# Substitutions in a minibinder for a Mytilus fatty-acid binding protein

The target is a cytosolic fatty-acid binding protein domain-containing protein from Mytilus.

Target sequence: MANFNGTWFHDGSKDGWERYDEFMDLMGLKEAKDSYRNASTTSKFDVKGNVWTVTHSNSTIEGEKTHVIEVGKEFADKNLDGSDIKVVLEVKNDNEVQESEQSNMEDGEWRSYKIVRQISGDSMTVTIHSKGKSMAYKMKRVK

Starting binder sequence: PNLPPETIERIRRRILRYLRYRHAESGASEEAIEAEADAALARVLESDNPSESVAPYFYMRFL

Predicted complex (target, then binder):
């Protein structure tokens, strides 16, 4: 659990981005996809037992959003853009966590995706799955 | 170089949702929010980089 603690930042690698355009179109994000291609993301994890305090920010939008999530229980909140989300976080082992997320990015249309975070030391691979497609990116611990 | 009308409408809906959320605590009037949304939309339509201009309104948590 403590293995995820810290602040993580995009490492700049494009490994896993081979289907980025297709994936962003699938997710209904084609209008913003060129901007997100160059965005930087910061993720902070503070893990205390079954409670994960997670803070995300991204260079495309002002501010940050902190969620306090209990493992295995559905959490619902708003994102920075006002969209609704529902999240279930599952811990697979000391180096892998999965988030099953639903997002109401369009009025009345929910999109489901799974985020798999796998760490090895100070490196994290983030893989996002939806509708049989996936993409990935990498982060490095900076604190 | 113009966006389809349905895309413009989609962007405006996203700007409105964003502004309503960001102004929820301040009590801004619906009229003020709609005026701000129309101004933001105008900036998108005038922009040389529409993708960058719309990005805050198409935020995603996973990336």
């Amino acid at each position: 659990m403590a293995n995820f603690n810290g602040t993580w930042f995009h490492d700049g690698s494009k490994d896993g981005w081979e289907r980025y355009d297709e994936f962003m179109d699938l997710m209904g994000l084609k209008e913003a996809k060129d901007s997100y291609r160059n965005a930087s993301t910061t993720s902070k994890f503070d893990v205390k037992g079954n409670v994960w305090t997670v803070t995300h920010s991204n260079s495309t939008i002002e501010g940050e959003k902190t969620h306090v999530i209990e493992v295995g229980k559905e959490f619902a909140d708003k994102n920075l853009d006002g969209s609704d989300i529902k999240v279930v976080l599952e811990v697979k082992n000391d180096n892998e966590v999965q988030e099953s997320e639903q997002s109401n990015m369009e009025d009345g249309e929910w999109r489901s995706y799974k985020i798999v975070r796998q760490i090895s030391g100070d490196s994290m691979t983030v893989t996002i799955h939806s509708k049989g497609k996936s993409m990935a990116y990498k982060m490095k611990r900076v604190k | 170089p113009n966006l389809p009308p349905e895309t413009i409408e989609r962007i405006r809906r996203r700007i409105l949702r964003y502004l309503r959320y960001r102004h929820a605590e301040s009590g801004a009037s619906e009229e003020a929010i709609e005026a701000e949304a129309d101004a933001a939309l105008a900036r998108v339509l005038e922009s040389d980089n529409p993708s960058e201009s719309v990005a805050p309104y198409f935020y995603m948590r996973f990336l």

All structures and binding changes here come from computer prediction, not laboratory measurement.

1. What happens when Phe62, in the binder's tail, changes to Leu? Predicted binding is unchanged, so the starting design remains the template, the best design so far. The ring lies against the target's Phe23, Met27, Tyr113, Ile115 and Ile128. Leucine reaches only Ile115 but keeps the backbone hydrogen bond to target Tyr137, so a smaller hydrophobic group appears to suffice.

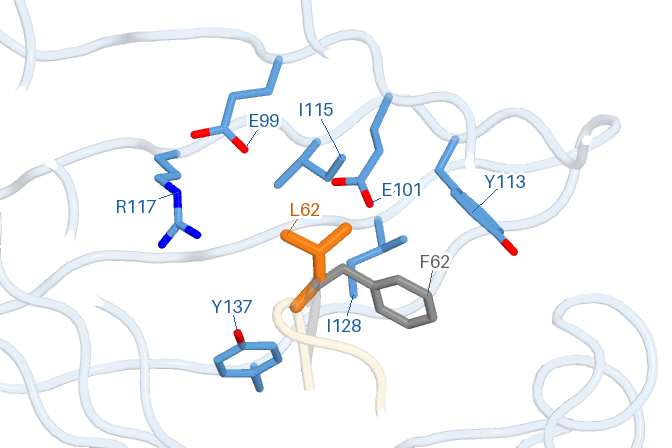
Phe62 to Leu, with the old side chain gray, the new one orange and target residues, including Tyr113, Ile115 and Ile128, blue. Throughout, dashed lines are the polar contacts of just the one model drawn; the text follows the consensus of the predictions, so the two can differ.

2. Does changing binder Arg61 to Ser matter? The substitution is predicted to be tolerated, and the template stays as it is. Serine still touches target His56 but gives up the salt bridges to Glu99 and Glu101. Those charge pairs may do little more than repay the cost of shedding water.

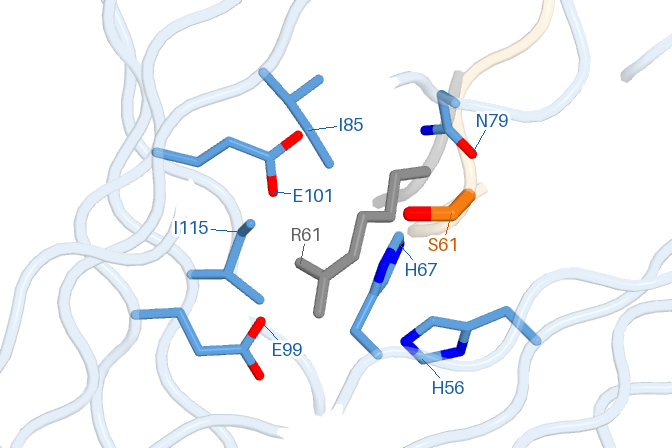
Arg61 to Ser, near target His56, Glu99 and Glu101.

3. How about binder Phe62 to Tyr? Predicted affinity holds steady, and Phe62 is retained. Tyrosine keeps the contacts with target Tyr113, Ile115 and Ile128, while trading Phe23 and Met27 for Glu101. The site seems to accommodate a hydroxyl without rewarding it.

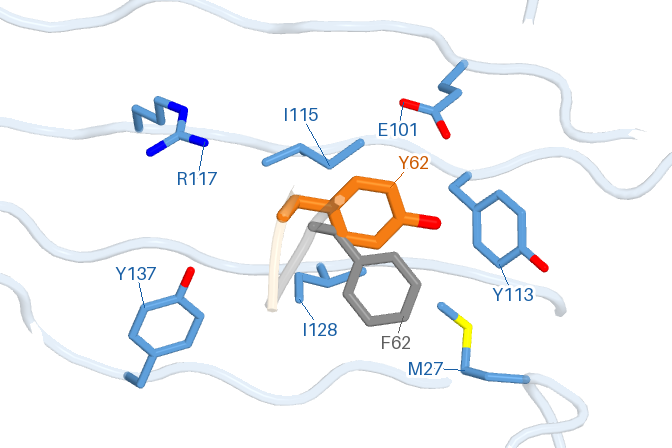
Phe62 to Tyr, among target Glu101, Tyr113 and Ile115.

4. What does binder Met60 to Ser do? Predicted binding is improved, and Ser60 enters the template. Methionine rests against target Leu29, with a backbone hydrogen bond to Tyr36; serine instead bonds to target Tyr113. Binder Tyr59 and Phe62 also gain contacts with target Tyr36 and Met24, respectively, so the small polar residue may help its neighbours settle.

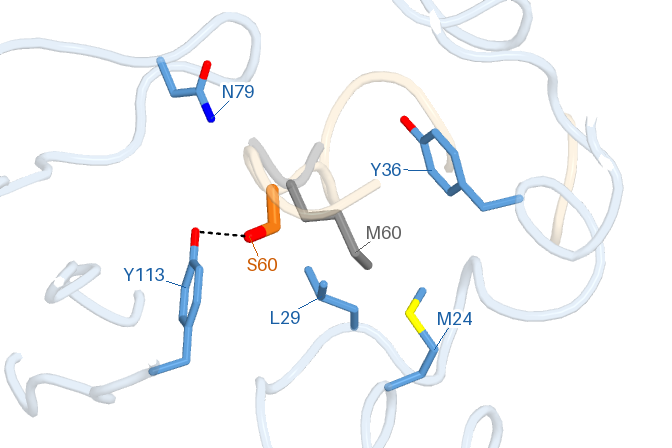
Met60 to Ser, with target Leu29, Tyr36 and Tyr113.

5. How does the binder fare with Arg14 to Ser, Val54 to Ile and Phe58 to Val together? This design is inferior by the score and is set aside. Ser14 loses arginine's salt bridges to target Asp81 and Glu106, and Ile54 touches target Glu31 but no longer Ala32. Val58 exchanges the ring's packing against target Leu29, Glu31 and Ala32 for a backbone hydrogen bond to Tyr36. This step cannot separate those losses.

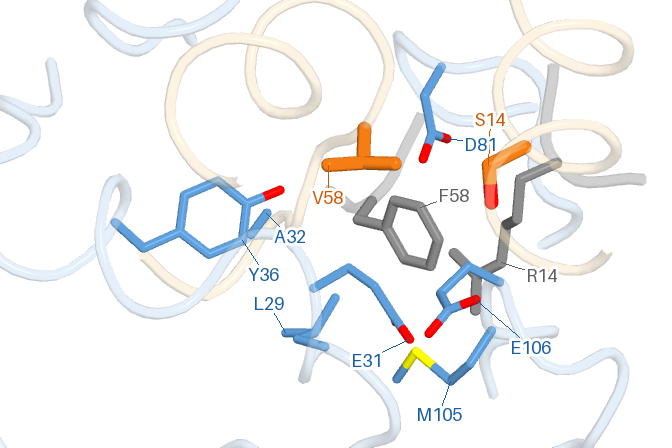
Phe58 to Val and Arg14 to Ser, with target Leu29, Ala32, Asp81 and Glu106.

6. What comes of binder Arg10 to Lys, Glu52 to Ala and Pro56 to Lys? The combination is predicted to boost binding, and all three join the template. Lys10 keeps the salt bridge to target Glu31 but loses the one to Glu106. Position 52 still just grazes target Ser35, and position 56 still meets target Ile61. The contacts do not explain the gain, though a more positive binder may suit this acidic site.

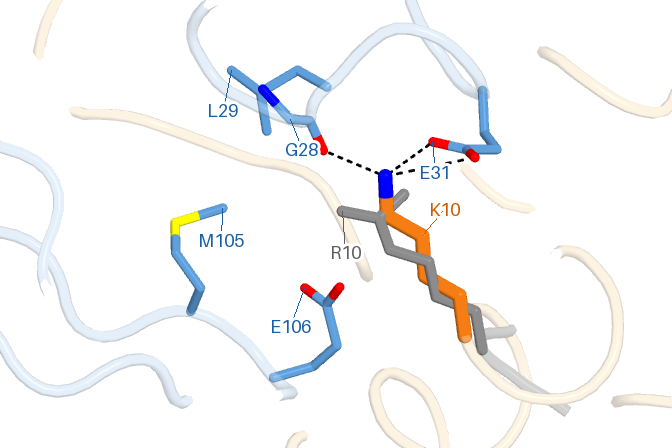
Arg10 to Lys, beside target Gly28, Glu31 and Glu106.

7. What if binder Arg13 changes to Glu? Predicted affinity decreases sharply, so Arg13 stays. Arginine lies against target Glu106, whereas glutamate finds no lasting partner, and binder Arg14 also loses its salt bridge to target Asp81. Repulsion from the target loop carrying Glu106 and Asp107 is a likely cause.

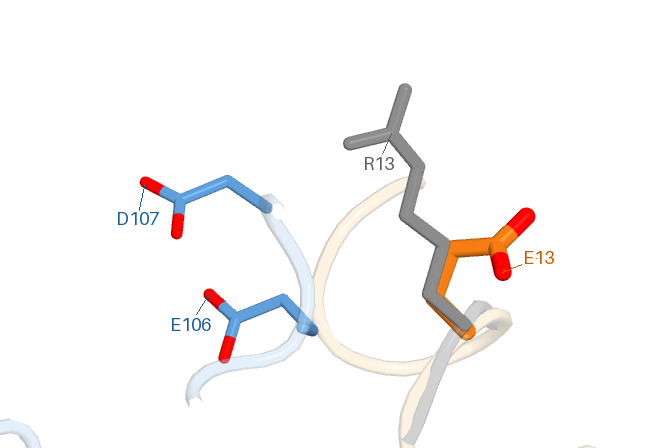
Arg13 to Glu, with target Glu106 and Asp107.

8. How do binder Glu31 to Ala, Phe58 to Val and Leu63 to Gln perform? They are predicted to be severely damaging and are not kept. The binder's position 31 has no stable target contact in either form. Val58 leaves target Leu29, Glu31 and Ala32 for Tyr36, while Gln63 loses target Met24 and the backbone hydrogen bonds to Thr41 and Asn58. Poorer hydrophobic packing is plausible, but no single substitution can be blamed.

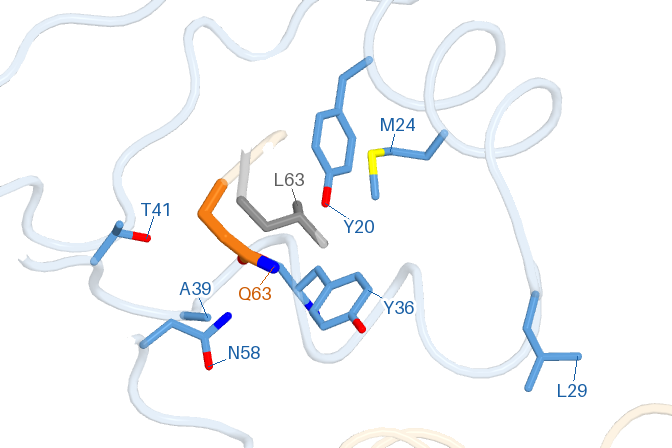
Leu63 to Gln, among target Met24, Tyr36, Thr41 and Asn58.

9. What about binder Arg17 to Ile, Ser53 to Ala and Leu63 to Gln? Predicted binding is greatly reduced, and the template stands. Ile17 lacks arginine's salt bridge to target Asp81 and its hydrogen bond to the Asn104 backbone. Position 53 makes no steady contact before or after. Gln63 gives up leucine's partners for target His56, suggesting that the tail sits differently.

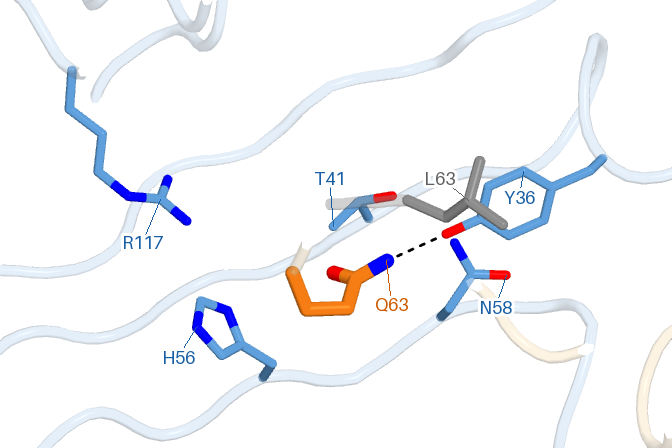
Leu63 to Gln, with the old binder overlaid on the new pose near target Tyr36, His56 and Asn58.

10. Where do binder Arg17 to Ile, Phe58 to Val and Leu63 to Gln lead? The result is far inferior by the score and is dropped. Ile17 again loses target Asp81, Val58 loses the patch around target Leu29, and Gln63 moves to target His56. With both the first helix and the tail disturbed, each substitution's share is unknown.

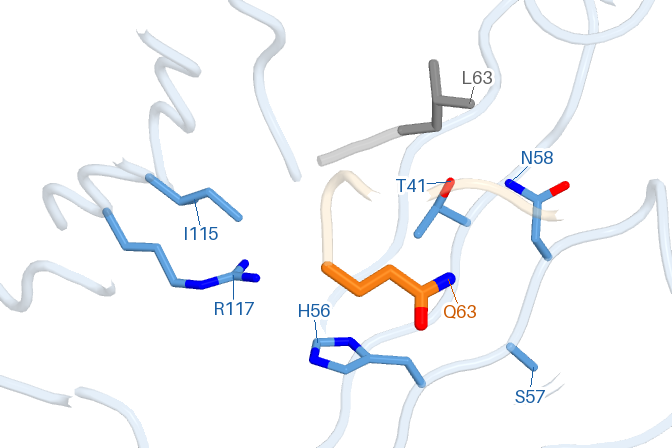
Leu63 to Gln, with the old binder overlaid on the new pose near target Thr41, His56 and Asn58.

11. What does binder Leu63 to Glu do alone? It is predicted to diminish binding, so leucine remains. Glutamate keeps the packing against target Met24 and Tyr36 and the backbone hydrogen bonds to Thr41 and Asn58. Its own contacts therefore do not explain the decline, which may reflect the cost of placing a charge among largely nonpolar side chains.

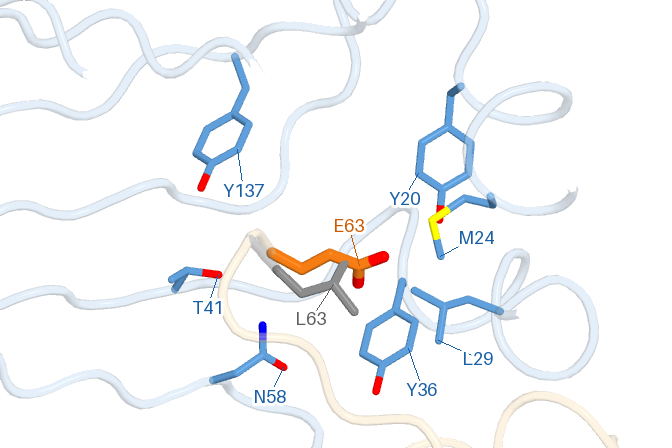
Leu63 to Glu, with target Met24, Tyr36, Thr41 and Asn58.

12. How does the binder respond to Lys10 to Asn, Arg13 to His and Val54 to Trp? Predicted affinity decreases steeply, and none is adopted. Asn10 loses the salt bridge to target Glu31, His13 shifts from target Glu106 to Asp107, and Trp54 bonds to the target's Glu31 backbone but loses Ala32. Binder Arg14 also loses its salt bridges. Reduced positive charge, added bulk or both could be responsible.

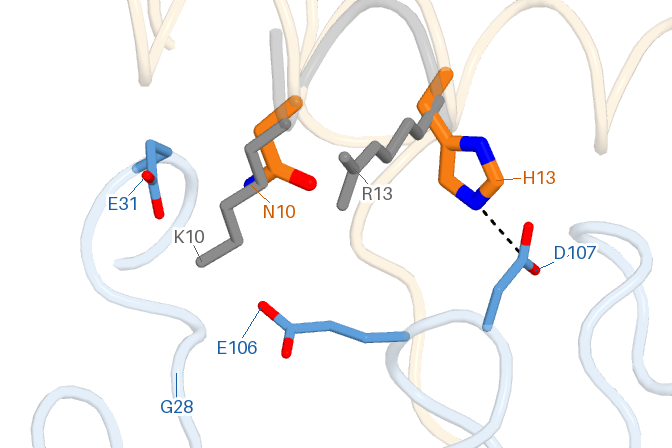
Lys10 to Asn and Arg13 to His, with target Glu31, Glu106 and Asp107.

13. What follows from binder Lys10 to Arg, Tyr57 to Phe and Phe58 to Val? The set is predicted to be highly damaging, leaving the template in place. Arg10 pairs with target Glu31 and Glu106, and position 57 remains at the fringe of the interface. Val58 keeps target Leu29 but loses Glu31 and Ala32. Every step containing Val58 has fared poorly, which casts suspicion on it without isolating it.

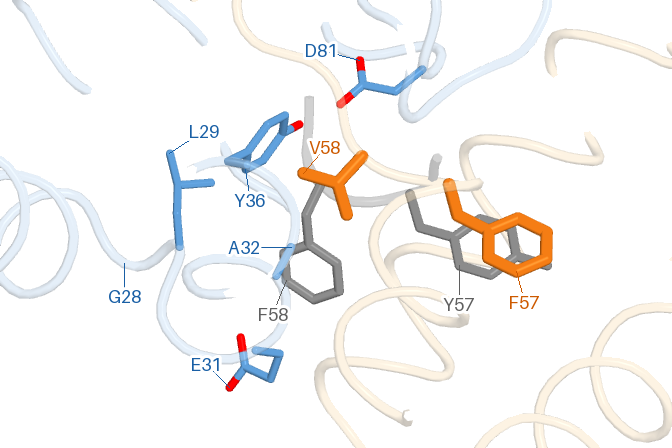
Phe58 to Val and Tyr57 to Phe, with target Leu29, Ala32, Tyr36 and Asp81.

14. What is the effect of binder Arg17 to Ile by itself? Predicted binding is reduced, and Arg17 is kept. Isoleucine touches target Gly82, Met105 and Glu106 but cannot replace the salt bridge to Asp81 or the hydrogen bond to Asn104. The decline is smaller than in steps 9 and 10, suggesting that the accompanying substitutions add harm there.

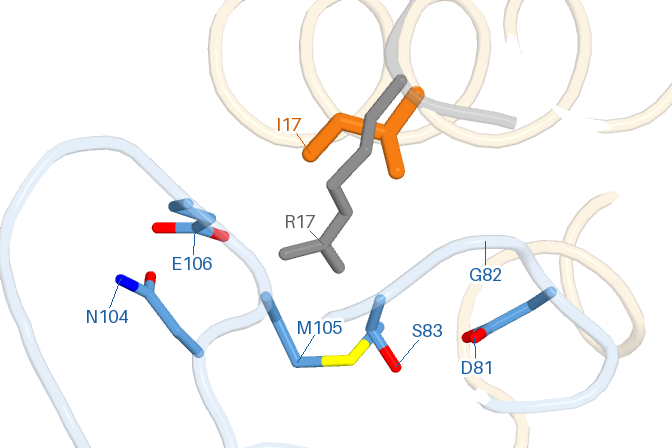
Arg17 to Ile, near target Asp81, Gly82, Asn104 and Glu106.

15. And binder Val54 to Ile by itself? Predicted binding is essentially unchanged, so the template keeps valine. Both side chains sit against target Glu31 and Ala32. Although the template has since changed, this points toward Ser14 or Val58 as the trouble in step 5.

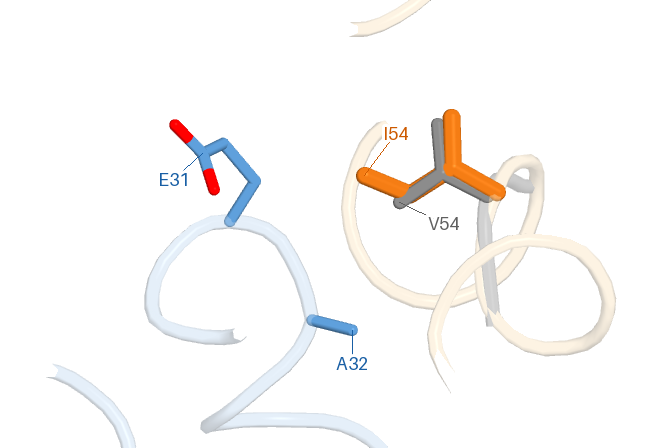
Val54 to Ile, beside target Glu31 and Ala32.

16. How does binder Arg17 to Tyr compare with the template? It is predicted to diminish binding greatly and is discarded. Tyrosine forms hydrogen bonds to target Asp84 and the Gly82 backbone, but loses the links to Asp81 and Asn104. Binder Lys10 and Arg13 also lose contact with target Glu106. As with isoleucine, new neutral contacts seem a poor exchange for arginine's charge and reach.

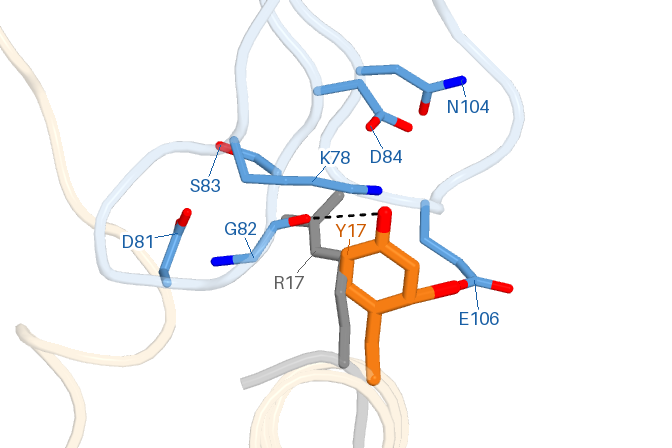
Arg17 to Tyr, with target Asp81, Gly82, Asp84 and Asn104.

17. What happens with binder Phe62 to Asn? Predicted affinity decreases, and phenylalanine stays. Asparagine gains a hydrogen bond to target Glu101, but of the ring's hydrophobic partners it keeps only Ile115. Leucine is tolerated with similarly sparse packing in step 1, on an earlier template, so polarity is a likelier problem than size.

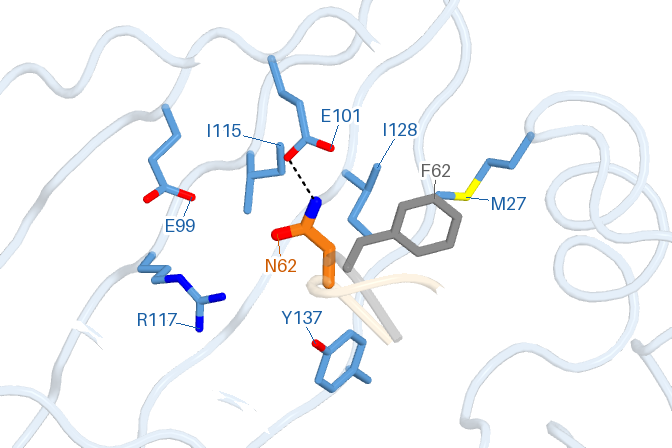
Phe62 to Asn, among target Met27, Glu101, Ile115 and Ile128.

The best design overall comes from step 6. It carries Arg10 to Lys, Glu52 to Ala, Pro56 to Lys and Met60 to Ser, is far superior to the start by the score, and has a confidently predicted interface.

Final binder sequence: PNLPPETIEKIRRRILRYLRYRHAESGASEEAIEAEADAALARVLESDNPSASVAKYFYSRFL

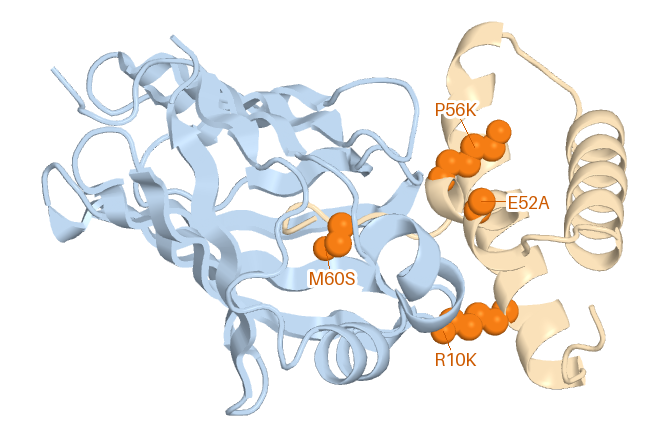
The final complex, with the target pale blue, the binder pale orange and the side chains that differ from the start as orange spheres.

For this target, the predictions favor a positively charged face on the binder's first helix, with Lys10, Arg13, Arg14 and Arg17 facing the target's Glu31, Asp81 and Glu106. The clearest evidence is at positions 13 and 17, where glutamate at the former and isoleucine or tyrosine at the latter are best avoided.

In the binder's tail, they favor hydrophobic side chains: Phe58 against target Leu29 and Ala32, an aromatic residue or leucine at 62 near target Ile115, and Leu63 against target Met24 and Tyr36. Asparagine at 62 and glutamate at 63 reduce predicted binding, while Val58 and Gln63 are suspect only from combined substitutions. Position 60 does better with a small serine bonding to target Tyr113 than with methionine. There appears to be more freedom at binder position 54, which accepts isoleucine, and at 61, whose salt bridges are dispensable in the starting design.